# A nanobody against a helical patch of an ArpU family regulator

A proline stands near the start of a helical stretch in the target, an ArpU family phage transcriptional regulator from Paenibacillaceae. That stretch and the preceding loop formed the site for a 116-residue nanobody. All structures and binding effects here came from computation, with nothing measured.

Target: MALAWDRYEGQVELFPVATVEEIRAAKSLLSRYRRMQSVVEDIERNGLDGIAPKALARYNAYKLKLQRTDRAIRLIQNEEIRRMIELRYINGLSYTTTVERFYWHRSTVDRKINRGIEAVANTLQMWE

Starting nanobody: EVQLVESGGGQVETGGSLRLSCQASGSNADKYNFAWFRQRPGKEREFVATIVNVGNLKTYGSSVKGRFTISRDNAKSTVYLQMNSLKPEDTAVYYCYAYKDDDDSWGQGTQVTVSS

The predicted pose of the binder on its target:
Amino acid sequence: MALAWDRYEGQVELFPVATVEEIRAAKSLLSRYRRMQSVVEDIERNGLDGIAPKALARYNAYKLKLQRTDRAIRLIQNEEIRRMIELRYINGLSYTTTVERFYWHRSTVDRKINRGIEAVANTLQMWE
Amino acid sequence: EVQLVESGGGQVETGGSLRLSCQASGSNADKYNFAWFRQRPGKEREFVATIVNVGNLKTYGSSVKGRFTISRDNAKSTVYLQMNSLKPEDTAVYYCYAYKDDDDSWGQGTQVTVSS
Repeated sequence: MALAWDRYEGQVELFPVATVEEIRAAKSLLSRYRRMQSVVEDIERNGLDGIAPKALARYNAYKLKLQRTDRAIRLIQNEEIRRMIELRYINGLSYTTTVERFYWHRSTVDRKINRGIEAVANTLQMWE
Repeated sequence: EVQLVESGGGQVETGGSLRLSCQASGSNADKYNFAWFRQRPGKEREFVATIVNVGNLKTYGSSVKGRFTISRDNAKSTVYLQMNSLKPEDTAVYYCYAYKDDDDSWGQGTQVTVSS
């Protein structure tokens, strides 16, 4: 049985944490997640034996961003919102396809996705 | 900016061991990732090992995996490369490399010579 207050959006946010710029940065990071993941996986598949120093730096920056993004997504308290973020940004479904997976009006799904992005931004800036 | 000074190089026989040190100085040196690269005679500089700041994750080049160990001591601002079971092919100038975001820095290098 879910706790009563957890059944709604359920996200408990610390007081006013992410700026508009930080929210925009979180959305940009989420939008690039799959590309960064592909680069990291390709490097790891081929190994580091020929890696140039600047490429090593980029590889580790991407790994860190992916790990922090993964953790920030896991800390989204509302399970439905977390799933929307995962489908949209980690699994790479289009916005339209993502909306079709839920029993809400499009505007409601849009609002919930935006709250998920804000939750990620709030978590990421706390670790800065 | 981080400044790096390597030490511990020298001559050693095949099968021997050496430990290289890289002293890091500068503001926020403990926030950097570190790597060792080496330049063998007539070759380009190549990756040897890296240790990242978060979680101290370590990664090695295939030719040194199992023989070399990278480590760091944040209290001393020092990164180490323990080199065991040394081979003549390990003869090179070893360079310490620090990297964080767009910042990077190199040491001057220390010579390791492995004789037969």

Numbering is sequential along each chain, with no antibody scheme. Initially, the binder's framework residues F37, F47 and W106 covered the target's L48, I51, P53 and L56, while CDR2 and CDR3 reached N60. Each round changed the incumbent, the best design up to that point.

## 1. Y97F

With Y97F, the binder's predicted affinity held steady. This CDR3 ring still lay against the target's P53 but lost its hydrogen bond to the proline's backbone, suggesting that the hydroxyl added little. The starting design remained the incumbent.

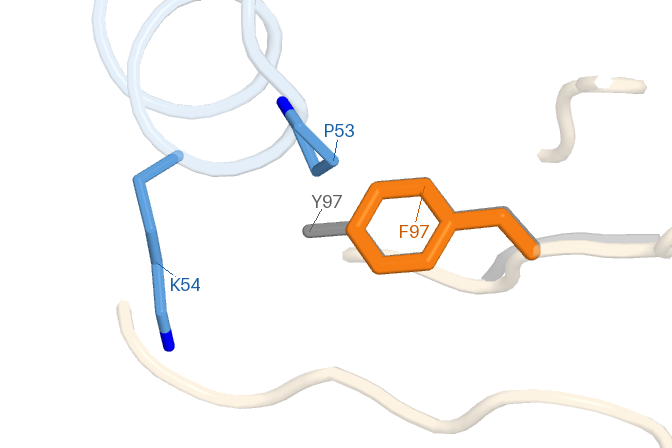
Y97F beside the target's P53 and K54, with the old side chain gray, the new one orange and target residues blue. Only one of the repeated predictions is pictured each time, with dashes for its possible hydrogen bonds; a bond that most other predictions lack is treated as absent in the text.

## 2. V52G/Y99W

Next to the incumbent, V52G/Y99W was predicted to bind about equally well. In CDR2, glycine gave up valine's contact with the target's N60. In CDR3, tryptophan covered the target's L56, A57 and N60 as tyrosine had, without the hydrogen bond to N60. Gains elsewhere, including the binder's L57 meeting the target's K63 and L64, may have compensated. Neither change was kept.

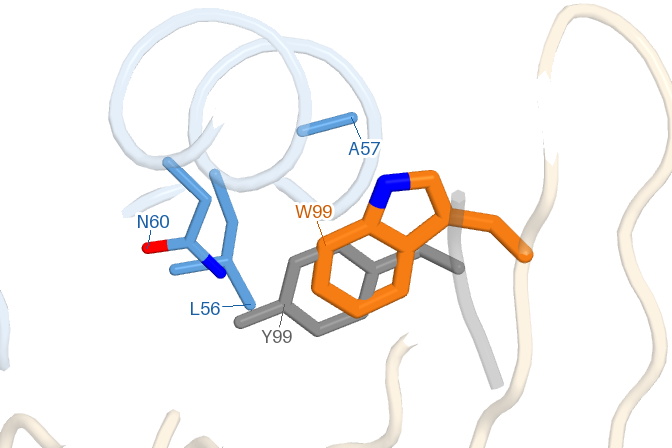
Y99W with the target's L56, A57 and N60.

## 3. T59L/D101S

If T59L/D101S was introduced, the binder was expected to bind worse. Leucine in CDR2 retained threonine's contact with the target's L48 and added Y59, while serine in CDR3 lost a glancing contact with the target's A57. These contacts did not explain the decline, and the pair was dropped.

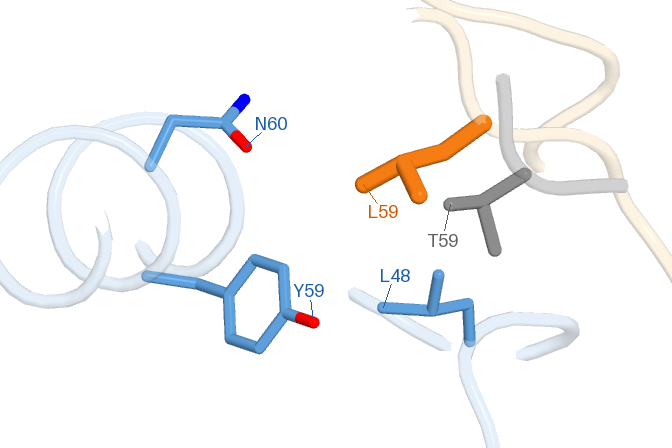
T59L near the target's L48, Y59 and N60.

## 4. N33F

The N33F change boosted predicted affinity. Asparagine in CDR1 had made no lasting contact, whereas phenylalanine rested on the target's A57 and N60. Alanine's small side chain plausibly left room for a ring to lie against the helix. The binder's T50 also gained a hydrogen bond to N60, while its Y99 withdrew from L56 and N60. This became the incumbent.

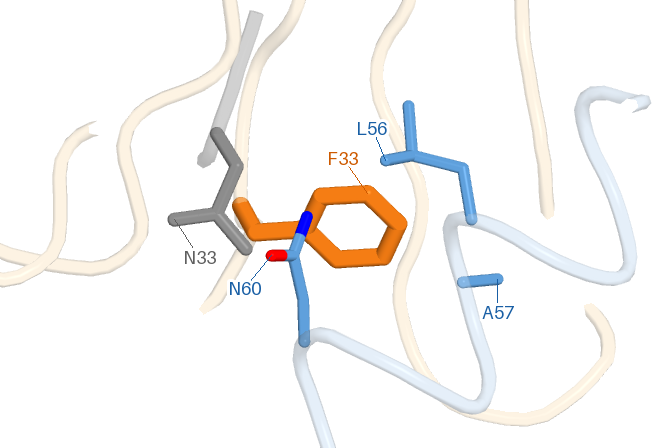
N33F with the target's L56, A57 and N60.

## 5. A35I/V52K

The computed effect of A35I/V52K on affinity was severely detrimental. No reliable binding arrangement emerged, so there were no new contacts to read. The binder's A35, in CDR1, had just brushed the target's L56, and V52 had lain against N60 and L64. Crowding at 35 or a charge in a nonpolar contact at 52 could have been responsible. Both were discarded.

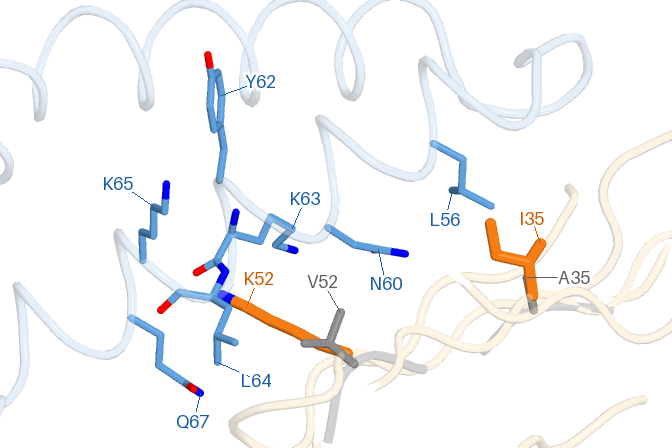
A35I/V52K laid onto the earlier design's pose, with target residues including L56, N60 and L64.

## 6. A35Q/L57I

Following A35Q/L57I, the binder was predicted to bind far more weakly, again without a trustworthy placement. The binder's L57, in CDR2, had contacted the target's K63 and Q67. Enlargement of A35 was common to this round and the previous one, hinting at little space beside the target's L56. The incumbent stood.

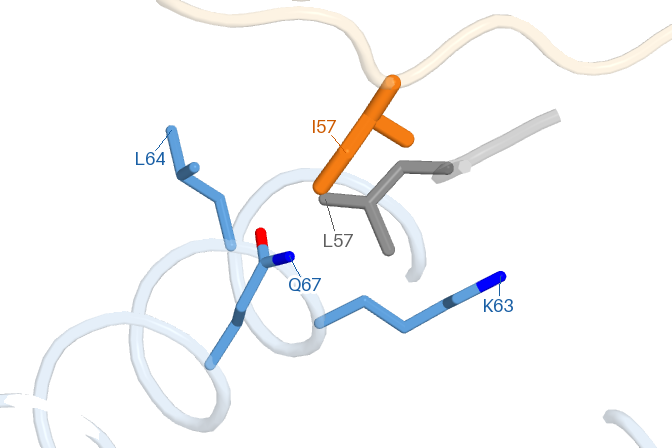
L57I with the target's K63, L64 and Q67.

## 7. K31I/V54S

With K31I/V54S, predicted affinity rose. CDR1 position 31 had no persistent contact before or after. In CDR2, valine had been similarly idle, but serine hydrogen-bonded to the target's R68, a natural donor for a hydroxyl. The binder's Y32 also settled against the target's A61 and bonded to the backbone of N60 and A61. Credit could not be divided, and both changes entered the incumbent.

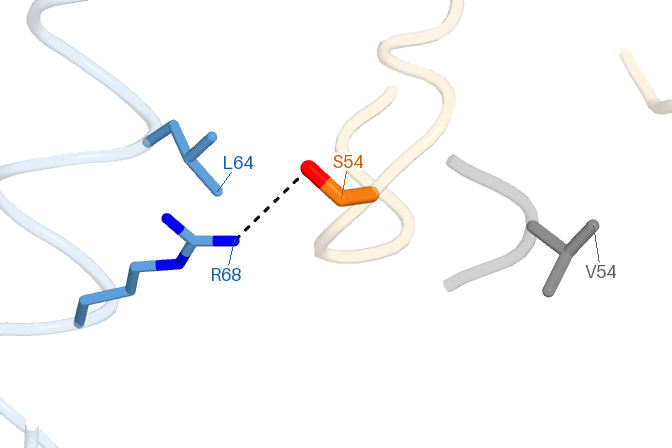
V54S near the target's L64 and R68, with the old binder laid onto the new pose.

## 8. F33G/Y97R

Against the incumbent, F33G/Y97R was predicted to bind far worse, and in a different pose. Glycine removed the ring covering the target's L56, A57 and N60. Arginine traded tyrosine's contact with P53 for a position near the target's like-charged K54. Either could have been costly, and neither was retained.

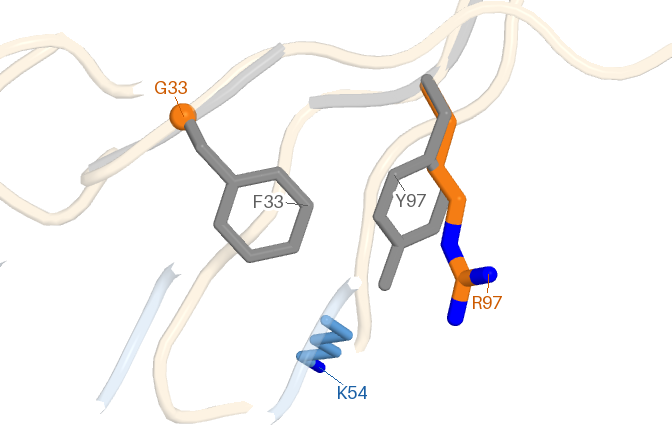
F33G/Y97R and the target's K54, with the old binder laid onto the new pose.

## 9. L57Y/Y99H

Given L57Y/Y99H, the binder was expected to bind worse. Leucine had spanned the target's K63, L64 and Q67; tyrosine held only K63 of these, though it hydrogen-bonded to the target's Y59. The binder's S54 also lost R68. Histidine preserved the contact with the target's A57, so the ring at binder position 57 seemed the likelier cause. The pair was set aside.

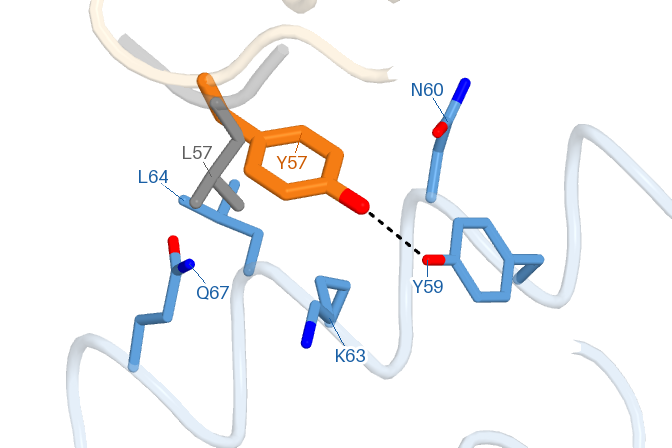
L57Y among the target's Y59, N60, K63, L64 and Q67.

## 10. Y32G/Y99Q

The Y32G/Y99Q changes largely spared predicted affinity. Glycine surrendered tyrosine's packing and hydrogen bonds at the target's N60 and A61, and glutamine merely grazed A57. Those losses would have suggested a decline, but evidently neither tyrosine was essential. The incumbent was unchanged.

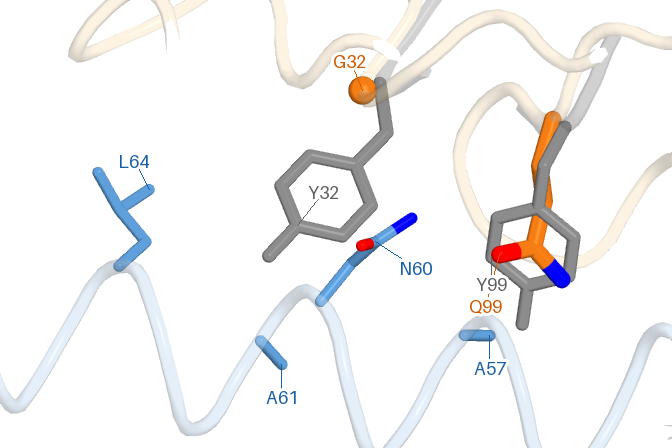
Y32G/Y99Q with the target's A57, N60, A61 and L64.

## 11. F33V/S54T

For F33V/S54T, the computed effect on affinity was strongly detrimental. Valine touched the target's A57 and A61 but missed L56 and N60, which phenylalanine had covered. Threonine only skimmed L64 and, despite its hydroxyl, did not bond to R68. The binder's Y32 lost its hydrogen bonds too. Either change might have disturbed the fit, and both were rejected.

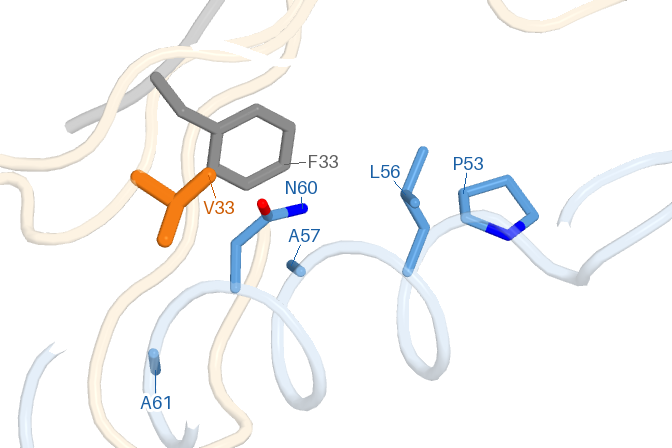
F33V with the target's P53, L56, A57, N60 and A61.

## 12. Y32D/L57H

Following Y32D/L57H, predicted binding was much weaker. Aspartate lost tyrosine's hold on the target's N60 and A61, though glycine had done so without evident penalty. Histidine, like tyrosine at binder position 57, kept the target's K63 but not L64 or Q67, and the bond from the binder's S54 to R68 again vanished. A ring there seemed to fit poorly, although the new charge may also have mattered. The incumbent stayed.

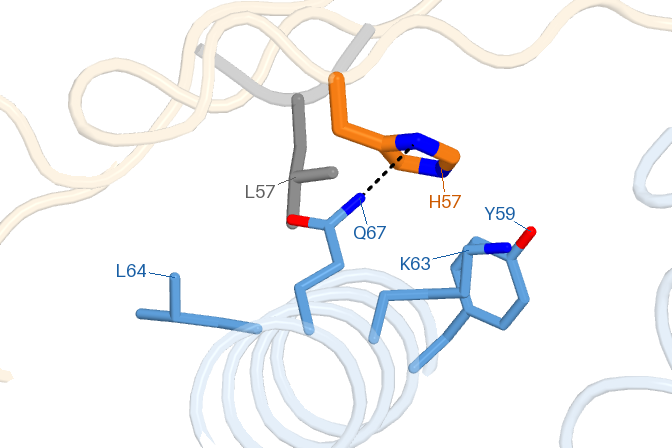
L57H with the target's Y59, K63, L64 and Q67.

## 13. L57I

With L57I alone, predicted affinity held about steady. Isoleucine preserved leucine's contacts with the target's K63, L64 and Q67. The binder's S54 reached L64 and its T59 hydrogen-bonded to the target's Y59, while its Y32 lost the bond to N60. The change was not kept, but it pointed to A35Q as the problem in round 6, albeit on a different background.

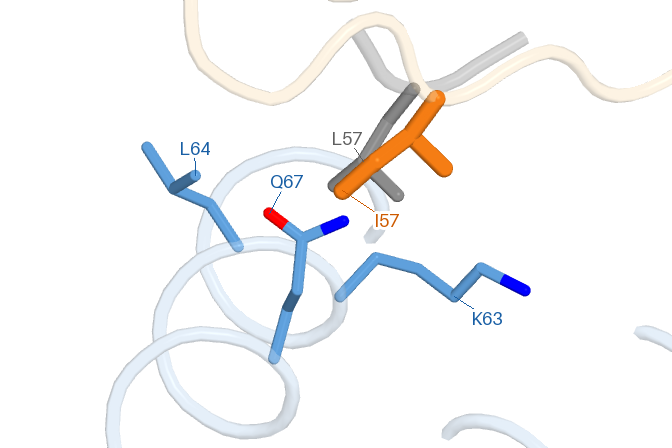
L57I beside the target's K63, L64 and Q67.

## 14. Y32F/L57I

Compared with the incumbent, Y32F/L57I was predicted to bind better. Phenylalanine stayed against the target's N60 and A61 without tyrosine's hydrogen bonds, and isoleucine reproduced its contacts and neighboring gains from round 13. Since L57I alone had been neutral, Y32F apparently made the difference, at least alongside isoleucine. Burying a ring without a hydroxyl may have been cheaper, though the contacts did not settle this. The pair was carried forward.

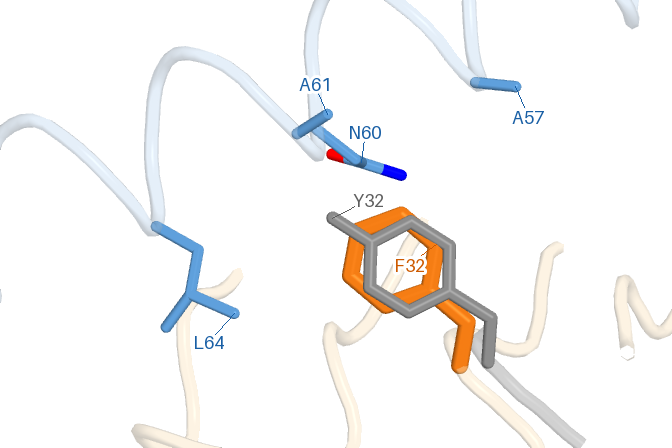
Y32F with the target's A57, N60, A61 and L64.

## 15. D103N/D104E

If D103N/D104E was made, the binder was expected to bind about equally well. CDR3 position 103 remained unengaged, and glutamate at 104 brushed the target's P53 just as aspartate had. Both looked peripheral, and neither change was adopted.

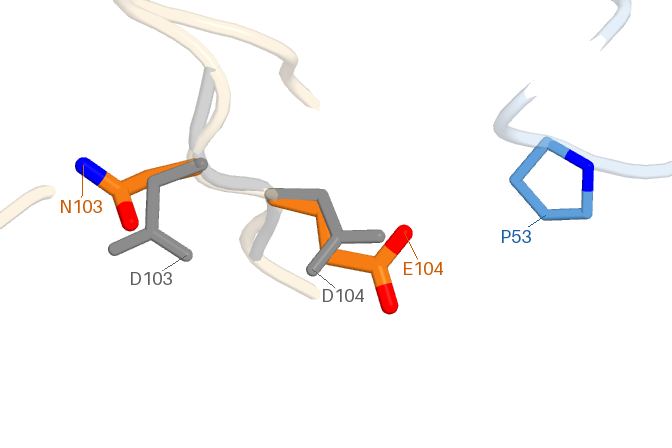
D103N/D104E near the target's P53.

## 16. T50P

The T50P change severely compromised predicted affinity, leaving no dependable model of the complex. This CDR2 threonine had contacted the target's L56 and hydrogen-bonded to N60. Proline lacks both its hydroxyl and its backbone NH, and may also have distorted the binder's strand. Threonine was retained.

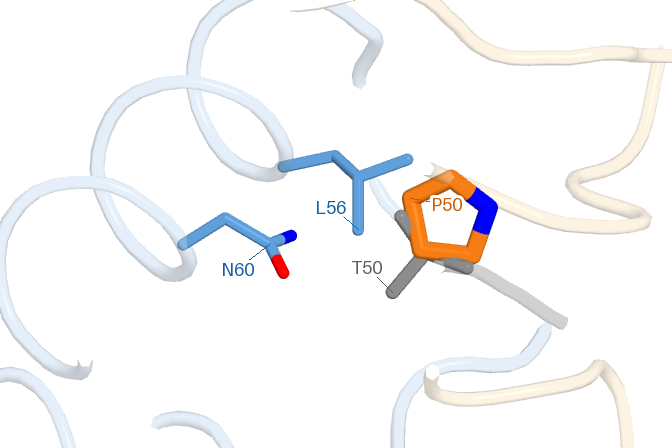
T50P with the target's L56 and N60.

## 17. N56G/K58T

From N56G/K58T, little effect on affinity was expected. Neither CDR2 position engaged the target consistently before or after, and the binder's S54 lost its contact with the target's L64 at no apparent cost. The incumbent remained.

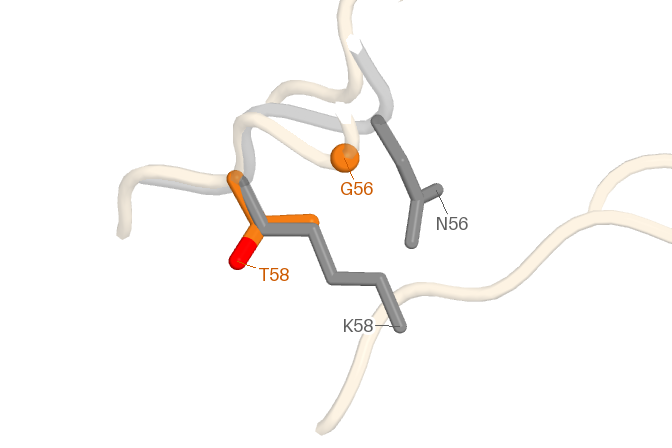
N56G/K58T, with no target residue close enough to be drawn.

## What the predictions favored

The best design came from round 14 and carried K31I/Y32F/N33F/V54S/L57I. It had a confidently modelled interface and was predicted to bind far better than the start.

Final nanobody: EVQLVESGGGQVETGGSLRLSCQASGSNADIFFFAWFRQRPGKEREFVATIVNSGNIKTYGSSVKGRFTISRDNAKSTVYLQMNSLKPEDTAVYYCYAYKDDDDSWGQGTQVTVSS

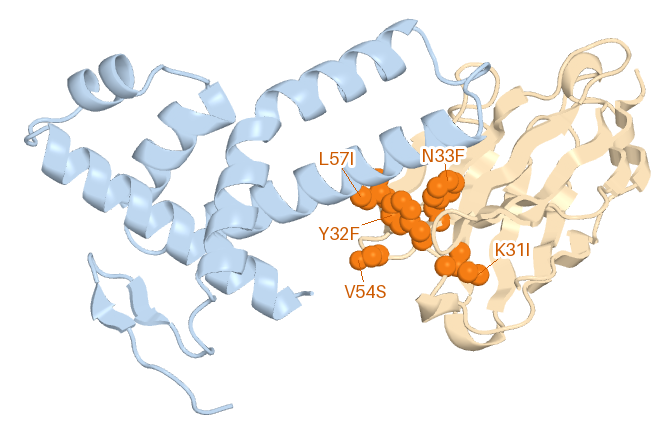
The final complex, with the target pale blue, the binder pale orange and the side chains differing from the start as orange spheres.

The predictions favored aromatic cover along the helix. The binder's F33, over the target's L56, A57 and N60, had the clearest support, with F32 beside it on N60 and A61. A ring at binder position 97, with or without a hydroxyl, suited the target's P53. The framework's F37, F47 and W106 covered the nonpolar patch, and its S62 bonded to the target's D49, though none of these was varied.

In CDR2, the favored arrangement had threonine at 50 bonding to the target's N60, serine at 54 bonding to R68, and leucine or isoleucine at 57 across K63, L64 and Q67. Binder positions 56, 58, 99, 103 and 104 appeared more forgiving.

The predictions argued against proline at binder position 50. On the less certain evidence of paired changes, they also disfavored enlarging A35, shrinking F33, rings at 57, threonine at 54, and charges at 32, 52 or 97, the last lying close to the target's K54.